Designing a nanobody against a DUF3055 family protein

The target is a DUF3055 family protein from Radiobacillus, or possibly one domain of it. Its binding site consists mostly of strands and loops, with a small contribution from a helix.

Target sequence: MEANEMGKSFLEDKHIQIPARKVSFKGKYYRYDLLVVEEKEEDGNRIVLDLNGNRFTHMKLEDVEKEGFLEHALQLTEIEAEDIKPFLREILS

Starting nanobody, 114 residues: QVQLVETGGGLVQPGGSLRLSCTASGFTFNIFQSTWYRQAPGKQRELVAVIDLEDGDANYTDSVRGRFTISRDNTKNMVYLQMNSLKPEDTAVYYCNVNRSQSWGQGTQVTVSS

Modelled complex:
């Protein structure tokens, strides 16, 4: 990769391929569509994207059980968080 | 930017029917589900019905199950709410949404009164 000489440059500019899981499931009322991206340098840490809610967070398996974590990190209601937990436990394990 | 337009509201007598329509535009992503919510004065917005836009499966809250039907027409990008056996407690502004988004339309007023 080469720098752009027009007065700007990237600090890094790489094309990468990264492992991800795209999953869909249904909860009590809603459908959920998640993209879970694995970061190789992270100790079990993943990027979890809520494709419907248009939000994402970094998280590990242990974060799933922290009270209020999913609600805050992904701006979910309590019902939505409870719907997602069982699936995240499986995905992140 | 997602734009949502609700139509079909009005004043009806108890036991009457209305059909609400929802159009969504301005999205650059796949739409997987659509919802109807309602909000009465002084109350929180509450879920009414959900439809999965891929398989057509629908879910309802207990207060409307058996009286309301959510449906879709994917060829017209339309989602509907058929409301039958209307009750005074169904009086509210009704809103549709797609993909549990943070974008809202103006809603459509439904008033059930004798």
């Amino acid at each position: 990769m080469e720098a752009n000489e027009m007065g700007k440059s990237f600090l890094e500019d790489k094309h990468i391929q990264i492992p991800a899981r795209k999953v869909s499931f249904k909860g009590k009322y809603y459908r959920y569509d998640l993209l879970v991206v694995e970061e190789k340098e992270e100790d079990g840490n993943r990027i979890v994207l809520d494709l419907n809610g248009n939000r994402f967070t970094h998280m590990k398996l242990e974060d799933v059980e922290k009270e209020g974590f999913l609600e805050h990190a992904l701006q979910l209601t309590e019902i939505e968080a409870e719907d997602i937990k069982p699936f995240l436990r499986e995905i992140l394990s | 930017q997602v734009q949502l337009v609700e139509t079909g509201g009005g004043l009806v007598q108890p036991g009457g029917s209305l059909r609400l329509s929802c159009t969504a535009s301005g999205f650059t992503f796949n739409i997987f589900q659509s919802t109807w919510y309602r909000q009465a004065p002084g109350k929180q917005r509450e879920l009414v019905a959900v439809i999965d836009l891929e398989d057509g499966d629908a879910n309802y809250t207990d207060s409307v199950r058996g009286r309301f039907t959510i449906s879709r027409d994917n060829t017209k990008n339309m989602v509907y709410l058929q409301m039958n056996s209307l009750k005074p407690e169904d009086t509210a502004v009704y809103y549709c949404n797609v993909n549990r988004s943070q974008s809202w339309g103006q809603g459509t007023q439904v008033t059930v009164s004798s």

Numbering runs sequentially along each chain, not by an antibody scheme. Every structure and outcome here is computed, and none is measured.

In the starting model, target Tyr29 and Tyr30 meet the nanobody's framework and its binding loops, CDR1 to CDR3. Target Lys26 and Arg31 pair with acidic residues in CDR2, while target Asp50, Asn52 and Glu80 face CDR3. Each candidate is made from the running best, initially the starting nanobody, and compared with it.

What happens when the nanobody takes Phe32→Tyr in CDR1 and Arg100→Tyr in CDR3? Predicted binding is improved, and this candidate becomes the running best. Binder Arg100 lies against target Tyr30 and Tyr32 and forms salt bridges with Asp50 and Glu80. Tyrosine gives up those bridges but keeps the aromatic neighbors, hydrogen-bonds to Asp50, and reaches Asn52 and Gly53. At binder position 32, the new ring still touches target Arg31 and Asp33 and adds Leu51. Binder Gln33 also gains a hydrogen bond to target Asn52. Broader contact may outweigh the lost charge pairs, though this comparison cannot divide the credit between the mutations.

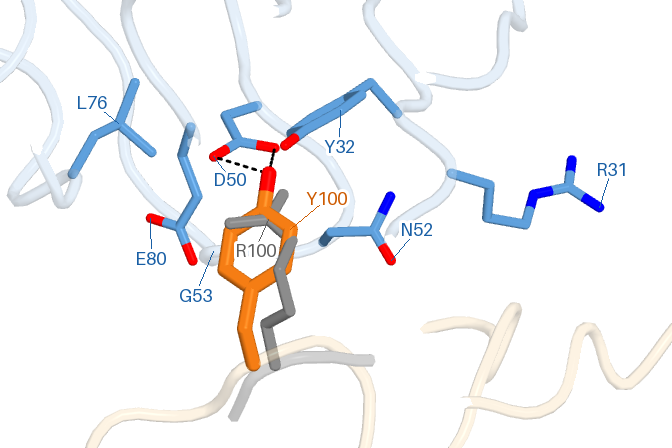
Arg100→Tyr near target Tyr32, Asp50, Asn52 and Glu80, with the old side chain gray, the new one orange and target residues blue. Each close-up shows one of several predicted models, with close polar atoms joined by dashes; a bond that most other predictions lack is treated as absent in the text.

How does the pair Phe29→Ser in CDR1 and Ser101→Leu in CDR3 fare? It is predicted to bind more tightly, and both mutations are carried forward. Binder residue 29 only grazes target Asn54 in either form. Ser101 has no lasting contact, whereas the larger leucine rests against target Gly53 and Asn54, and neighboring Tyr100 gains a backbone-to-backbone hydrogen bond with target Asn52. The contacts suggest a better-seated CDR3, but neither mutation is tested alone.

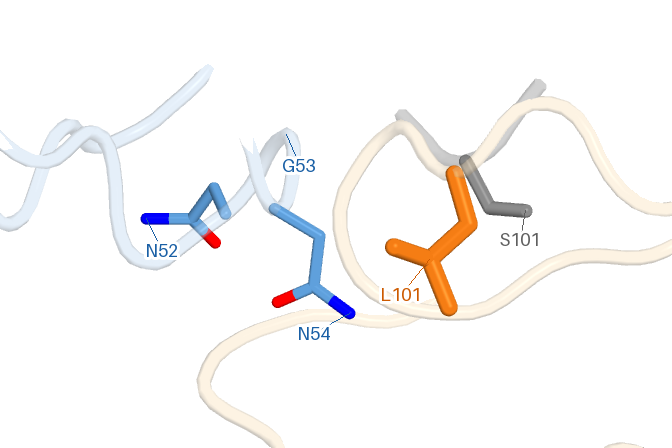
Ser101→Leu beside target Asn52, Gly53 and Asn54.

What does Asp52→Glu in CDR2 do? Predicted binding is much weaker. Binder Asp52 forms salt bridges with target Lys26 and Arg31, and with glutamate the complex can no longer be modelled reliably. The charge is the same, so the extra methylene probably misplaces the carboxylate or crowds its surroundings.

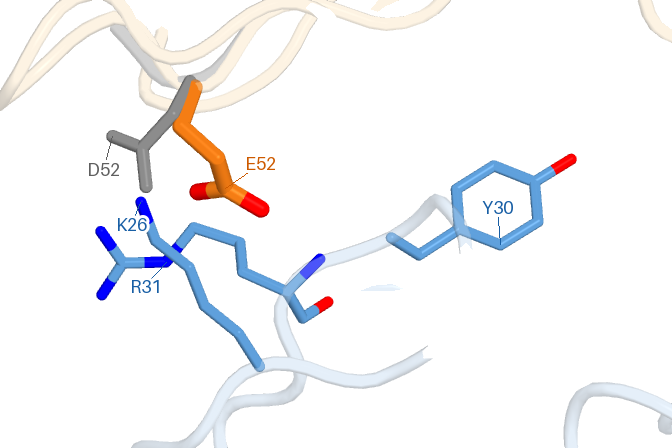
Asp52→Glu laid onto the earlier pose, with target Lys26, Tyr30 and Arg31.

How does Val50→Tyr, also in CDR2, compare? It scores far below the running best. The compact valine sits against target Tyr29 and Tyr30, while the tyrosine candidate finds no dependable placement. A large ring may not fit where the target's own rings already lie close.

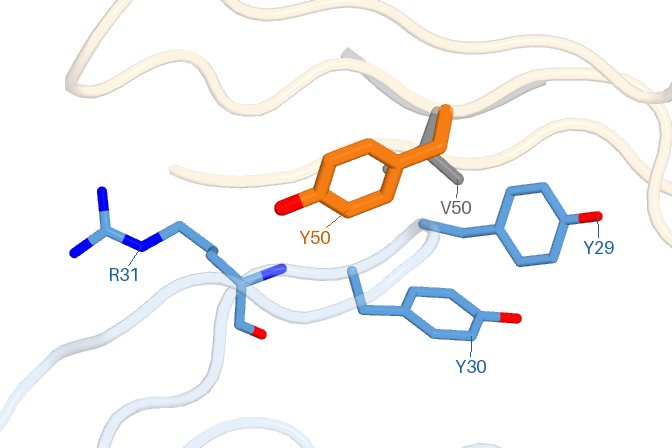
Val50→Tyr laid onto the earlier pose, with target Tyr29, Tyr30 and Arg31.

What follows from Tyr100→Gly with Leu101→Glu in CDR3? Predicted binding is greatly reduced. In the running best, Tyr100 spans target Tyr30, Tyr32, Asp50, Asn52, Gly53, Leu76 and Glu80. Glycine, lacking a side chain, holds none of these, and Glu101 merely brushes target Asn54. Binder Gln33 also loses its hydrogen bond to target Asn52. Together the mutations appear to strip away most of CDR3's hold.

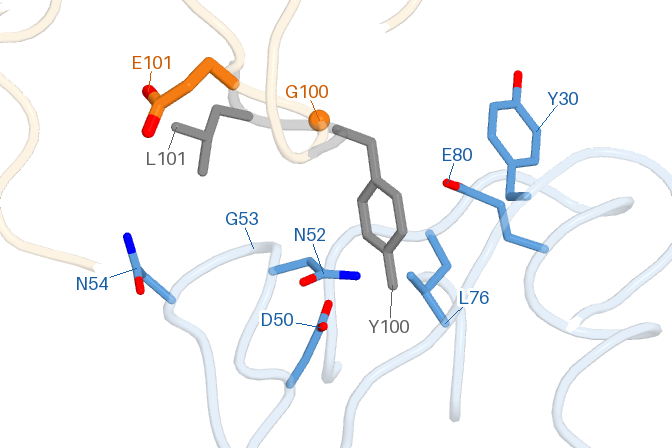
Tyr100→Gly and Leu101→Glu near target Tyr30, Asp50, Asn52 and Asn54.

What is the effect of Tyr32→Trp in CDR1? The candidate is far inferior by the score. Binder Tyr32 lies against target Arg31, Asp33, Leu51 and Asn52, and no convincing complex emerges with tryptophan. Its wider double ring, which also lacks the hydroxyl, plausibly suits this spot poorly.

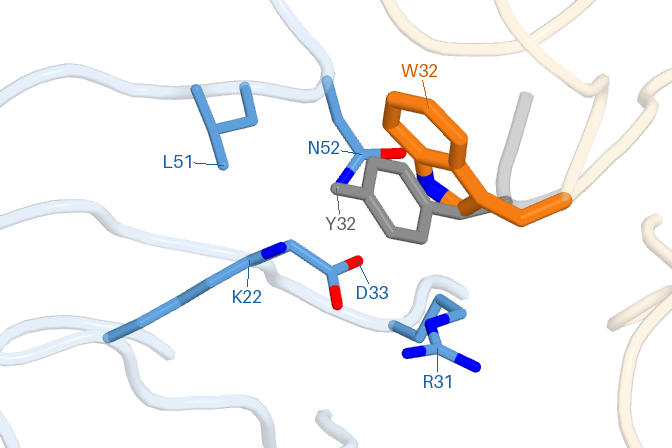
Tyr32→Trp laid onto the earlier pose, with target Arg31, Asp33, Leu51 and Asn52.

How do Tyr100→Leu and Leu101→Met in CDR3 perform together? The candidate is predicted to bind more weakly. Leu100 retains only target Tyr30 and cannot hydrogen-bond to Asp50, while Met101 trades contact with Gly53 and Asn54 for a glancing touch on Asn52. Binder Asn59 loses its hydrogen bond to the backbone of target Tyr29. Hydrophobic bulk alone seems a poor substitute on this partly polar surface.

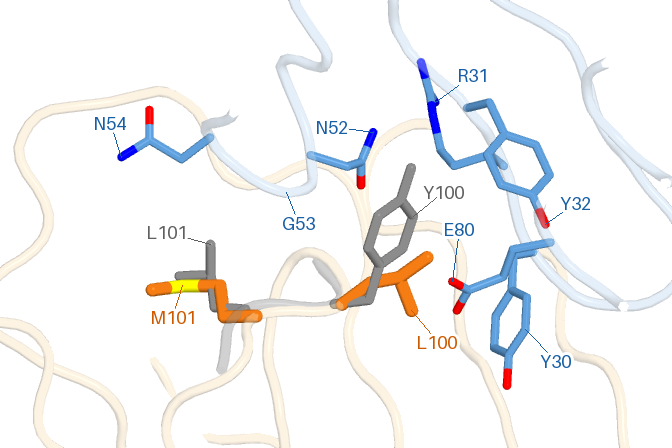
Tyr100→Leu and Leu101→Met near target Tyr30, Asn52, Gly53 and Asn54.

What about Tyr100→Arg with Leu101→Asp? This pair scores well below the running best. Arginine restores the salt bridges to target Asp50 and Glu80, but it sits near the like-charged Arg55 and loses tyrosine's contacts with Asn52, Gly53 and Leu76. Asp101 makes no stable contact. New hydrogen bonds form elsewhere, including one from binder Gln102 to target Gln75, yet these and the bridges apparently fail to repay the losses around target Asn52.

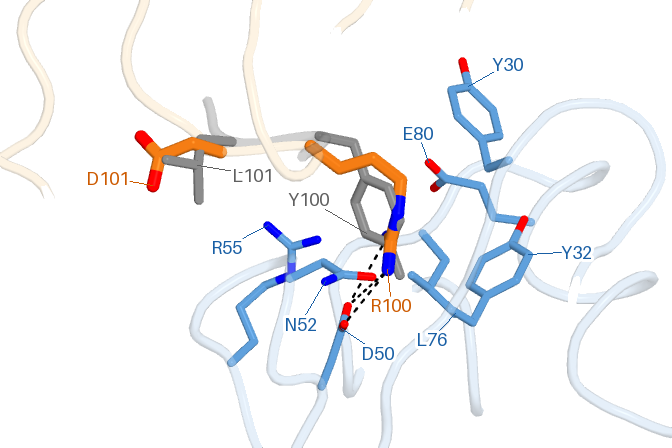
Tyr100→Arg and Leu101→Asp near target Asp50, Asn52, Arg55 and Glu80.

Where does Asn99→His in CDR3 leave the design? Predicted binding drops sharply. Both side chains touch target Asn52, so the visible losses lie elsewhere. Binder Gln33 no longer hydrogen-bonds to Asn52, binder Tyr100 leaves target Tyr30, and binder Thr61 leaves target Tyr29. The bulkier histidine may nudge its neighbors out of position.

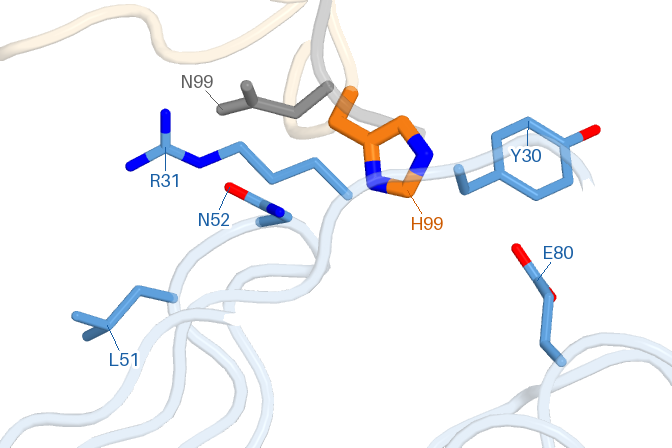
Asn99→His with target Tyr30, Arg31 and Asn52.

What results from Gln33→Ser in CDR1 with Tyr100→Arg in CDR3? The candidate is predicted to bind much more weakly. Binder Gln33 touches target Tyr30 and Arg31 and hydrogen-bonds to both the Arg31 backbone and Asn52. Serine maintains none of this, presumably because it is too short. Arg100 again pairs with target Asp50 and Glu80 but gives up Asn52, and binder Val50 and Thr61 lose contacts with the target's tyrosines. Either mutation could account for much of the decline.

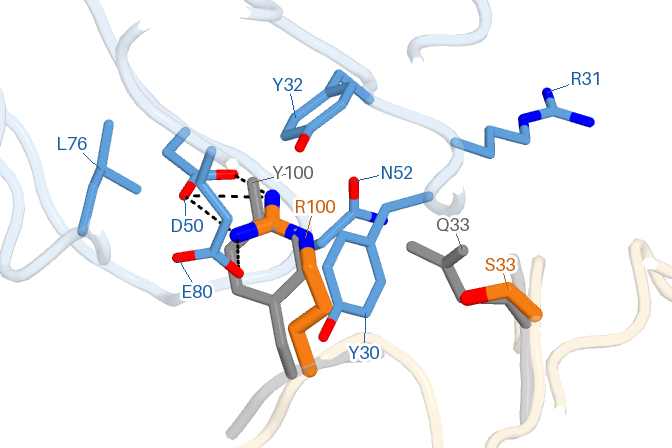
Gln33→Ser and Tyr100→Arg with target Tyr30, Arg31, Asp50, Asn52 and Glu80.

How does Gln33→Ser fare alongside Asp52→Ser in CDR2? It is far inferior by the score, and the model cannot place the nanobody with any certainty. Serine lacks both glutamine's reach and the charge that pairs aspartate with target Lys26 and Arg31. The two mutations probably loosen the hold on Arg31 from both loops at once.

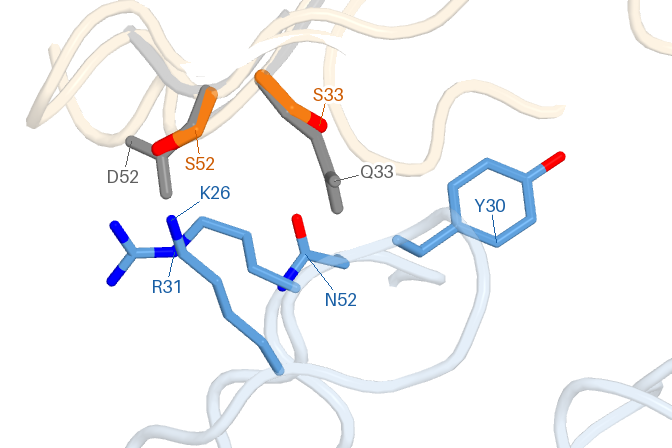
Gln33→Ser and Asp52→Ser laid onto the earlier pose, with target Lys26, Arg31 and Asn52.

What happens with Tyr32→Trp in CDR1 plus Leu101→Ser in CDR3? Predicted binding is far weaker, with no trustworthy binding arrangement. Serine removes the side chain that covers target Gly53 and Asn54. However, tryptophan alone gives a similar result, so little can be concluded about position 101.

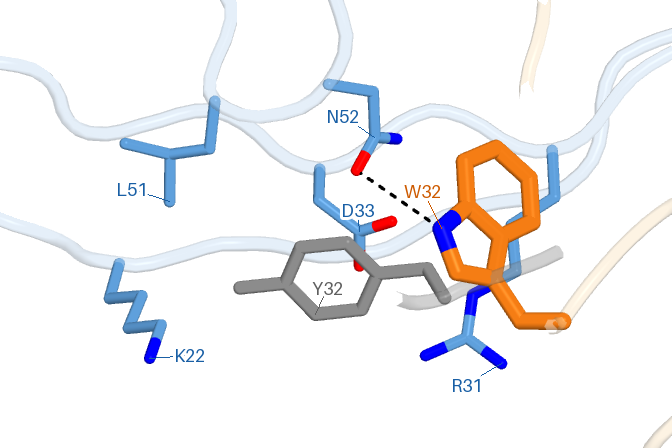
Tyr32→Trp near target Arg31, Asp33, Leu51 and Asn52.

What comes of Gln33→Asn in CDR1 with Asn99→Gln in CDR3? The candidate scores far below the running best, and its placement is uncertain. Both original residues meet target Asn52. The mutations keep the amide groups while shortening one side chain and lengthening the other, which suggests that exact reach matters for at least one of them.

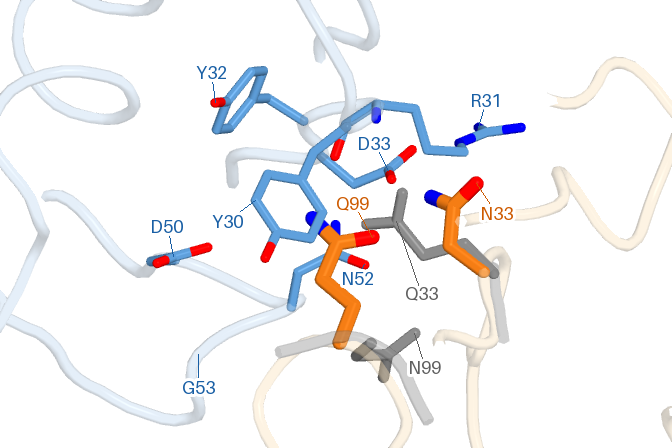
Gln33→Asn and Asn99→Gln laid onto the earlier pose, with target Tyr30, Arg31 and Asn52.

How do Gln33→Ala in CDR1 and Leu101→Gly in CDR3 compare? Predicted binding is strongly reduced, and the complex is again unresolved. Alanine cannot make glutamine's side-chain hydrogen bonds, and glycine offers no side chain to target Gly53 and Asn54 while probably loosening the loop. Their separate costs are unknown.

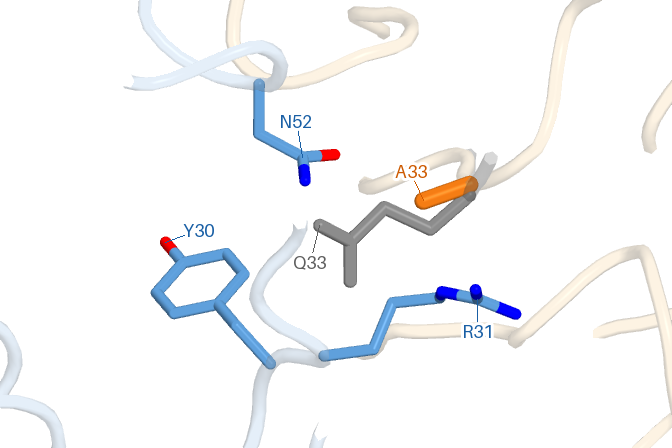
Gln33→Ala laid onto the earlier pose, with target Tyr30, Arg31 and Asn52.

What does Tyr32→Phe do by itself in CDR1? The candidate is predicted to bind far more weakly. Phenylalanine keeps target Arg31, Asp33 and Leu51 and loses only Asn52. No hydrogen bond from the tyrosine hydroxyl is evident, so the contacts do not fully explain so large a fall. Still, this single mutation shows that the running best favors tyrosine here, perhaps because its polar tip suits the polar surroundings.

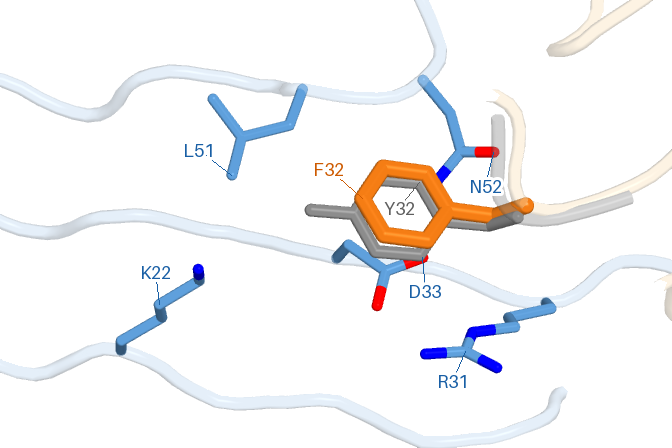
Tyr32→Phe with target Arg31, Asp33, Leu51 and Asn52.

What is the outcome of Asp52→Lys in CDR2? It scores far lower, and no reliable complex is obtained. A long, positive side chain replaces the partner of target Lys26 and Arg31, so repulsion is likely. Together with the glutamate result, this suggests that the position needs both negative charge and short length.

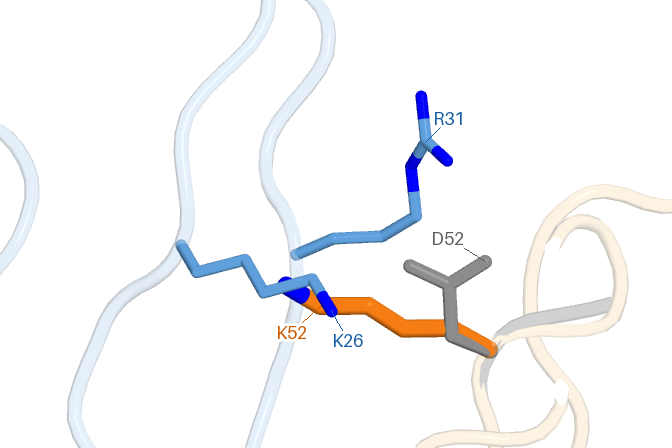
Asp52→Lys laid onto the earlier pose, with target Lys26 and Arg31.

How does Asp57→Asn in CDR2 turn out? Predicted binding is much weaker, and the nanobody's position becomes doubtful. Asparagine is nearly the same size as aspartate but cannot form its salt bridge with target Lys26. That charge appears important even though binder Asp52 and Asp55 also pair with the same lysine.

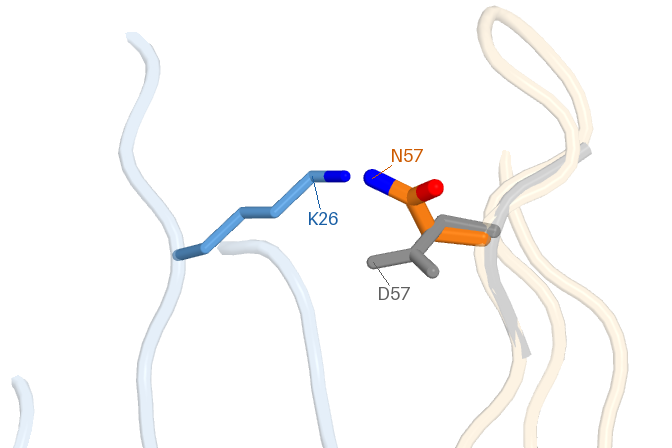
Asp57→Asn laid onto the earlier pose, with target Lys26.

What about Val50→Phe in CDR2? It is markedly inferior by the score. The ring keeps target Tyr29 and Tyr30 and adds Arg31, but binder Gln33 and Thr61 lose contacts with those tyrosines. Binder Asn59 also shifts its hydrogen bond from the backbone of target Tyr29 to that of Lys28. As with tyrosine at this position, excess bulk is the likely problem.

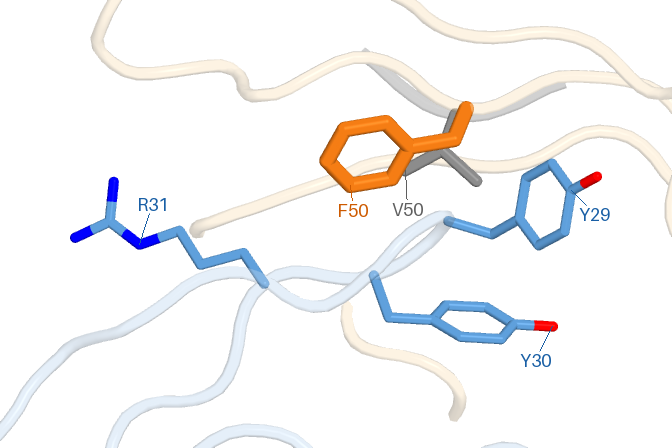
Val50→Phe with target Tyr29, Tyr30 and Arg31.

What does Thr35→Pro in CDR1 do? Predicted binding is stronger, and the candidate becomes the running best. Threonine and proline both touch target Tyr30, so the contacts do not explain the gain. Proline may stiffen the backbone or offer a better nonpolar face to the aromatic ring.

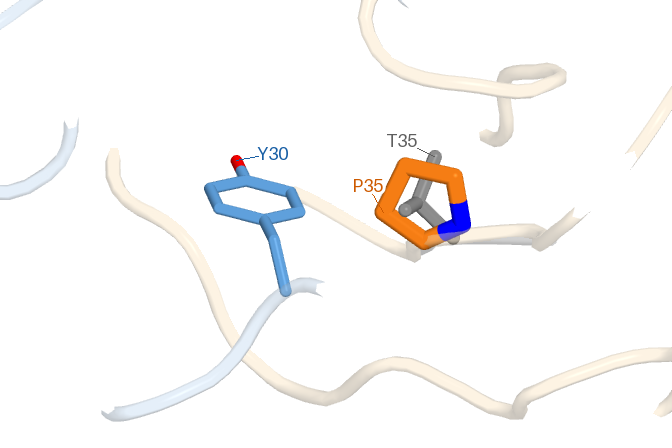
Thr35→Pro beside target Tyr30.

This last candidate is the best overall. It carries Phe29→Ser, Phe32→Tyr, Thr35→Pro, Arg100→Tyr and Ser101→Leu, scores far above the starting nanobody, and has a confidently predicted interface.

Final sequence: QVQLVETGGGLVQPGGSLRLSCTASGFTSNIYQSPWYRQAPGKQRELVAVIDLEDGDANYTDSVRGRFTISRDNTKNMVYLQMNSLKPEDTAVYYCNVNYLQSWGQGTQVTVSS

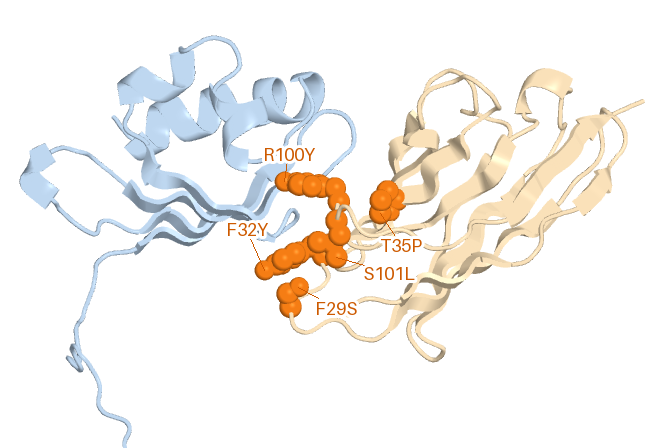
The whole final complex, with the target pale blue, the binder pale orange and side chains that differ from the start as orange spheres.

For this target, the predictions favor a closely fitted surface around its Tyr29 and Tyr30, with compact binder Pro35 and Val50 supported by Tyr37, Leu47, Asn59 and Thr61. Target Lys26 and Arg31 call for acidic partners, particularly binder Asp52 and Asp57, with Glu54 and Asp55 alongside but untested. The region around target Asn52 favors binder Tyr32, Gln33 and Asn99, polar residues whose size and reach appear to matter. Binder Tyr100 supplies a broad ring and a hydrogen bond to target Asp50, and Leu101 covers target Asn54, though the evidence for these residues and for Gln33 comes from combined mutations.

The predictions argue against aromatic bulk at binder position 50, phenylalanine or tryptophan at 32, histidine at 99, a longer or positive side chain at 52, and a neutral amide at 57. They also disfavor candidates that shorten Gln33 or replace Tyr100, even when the replacement restores salt bridges.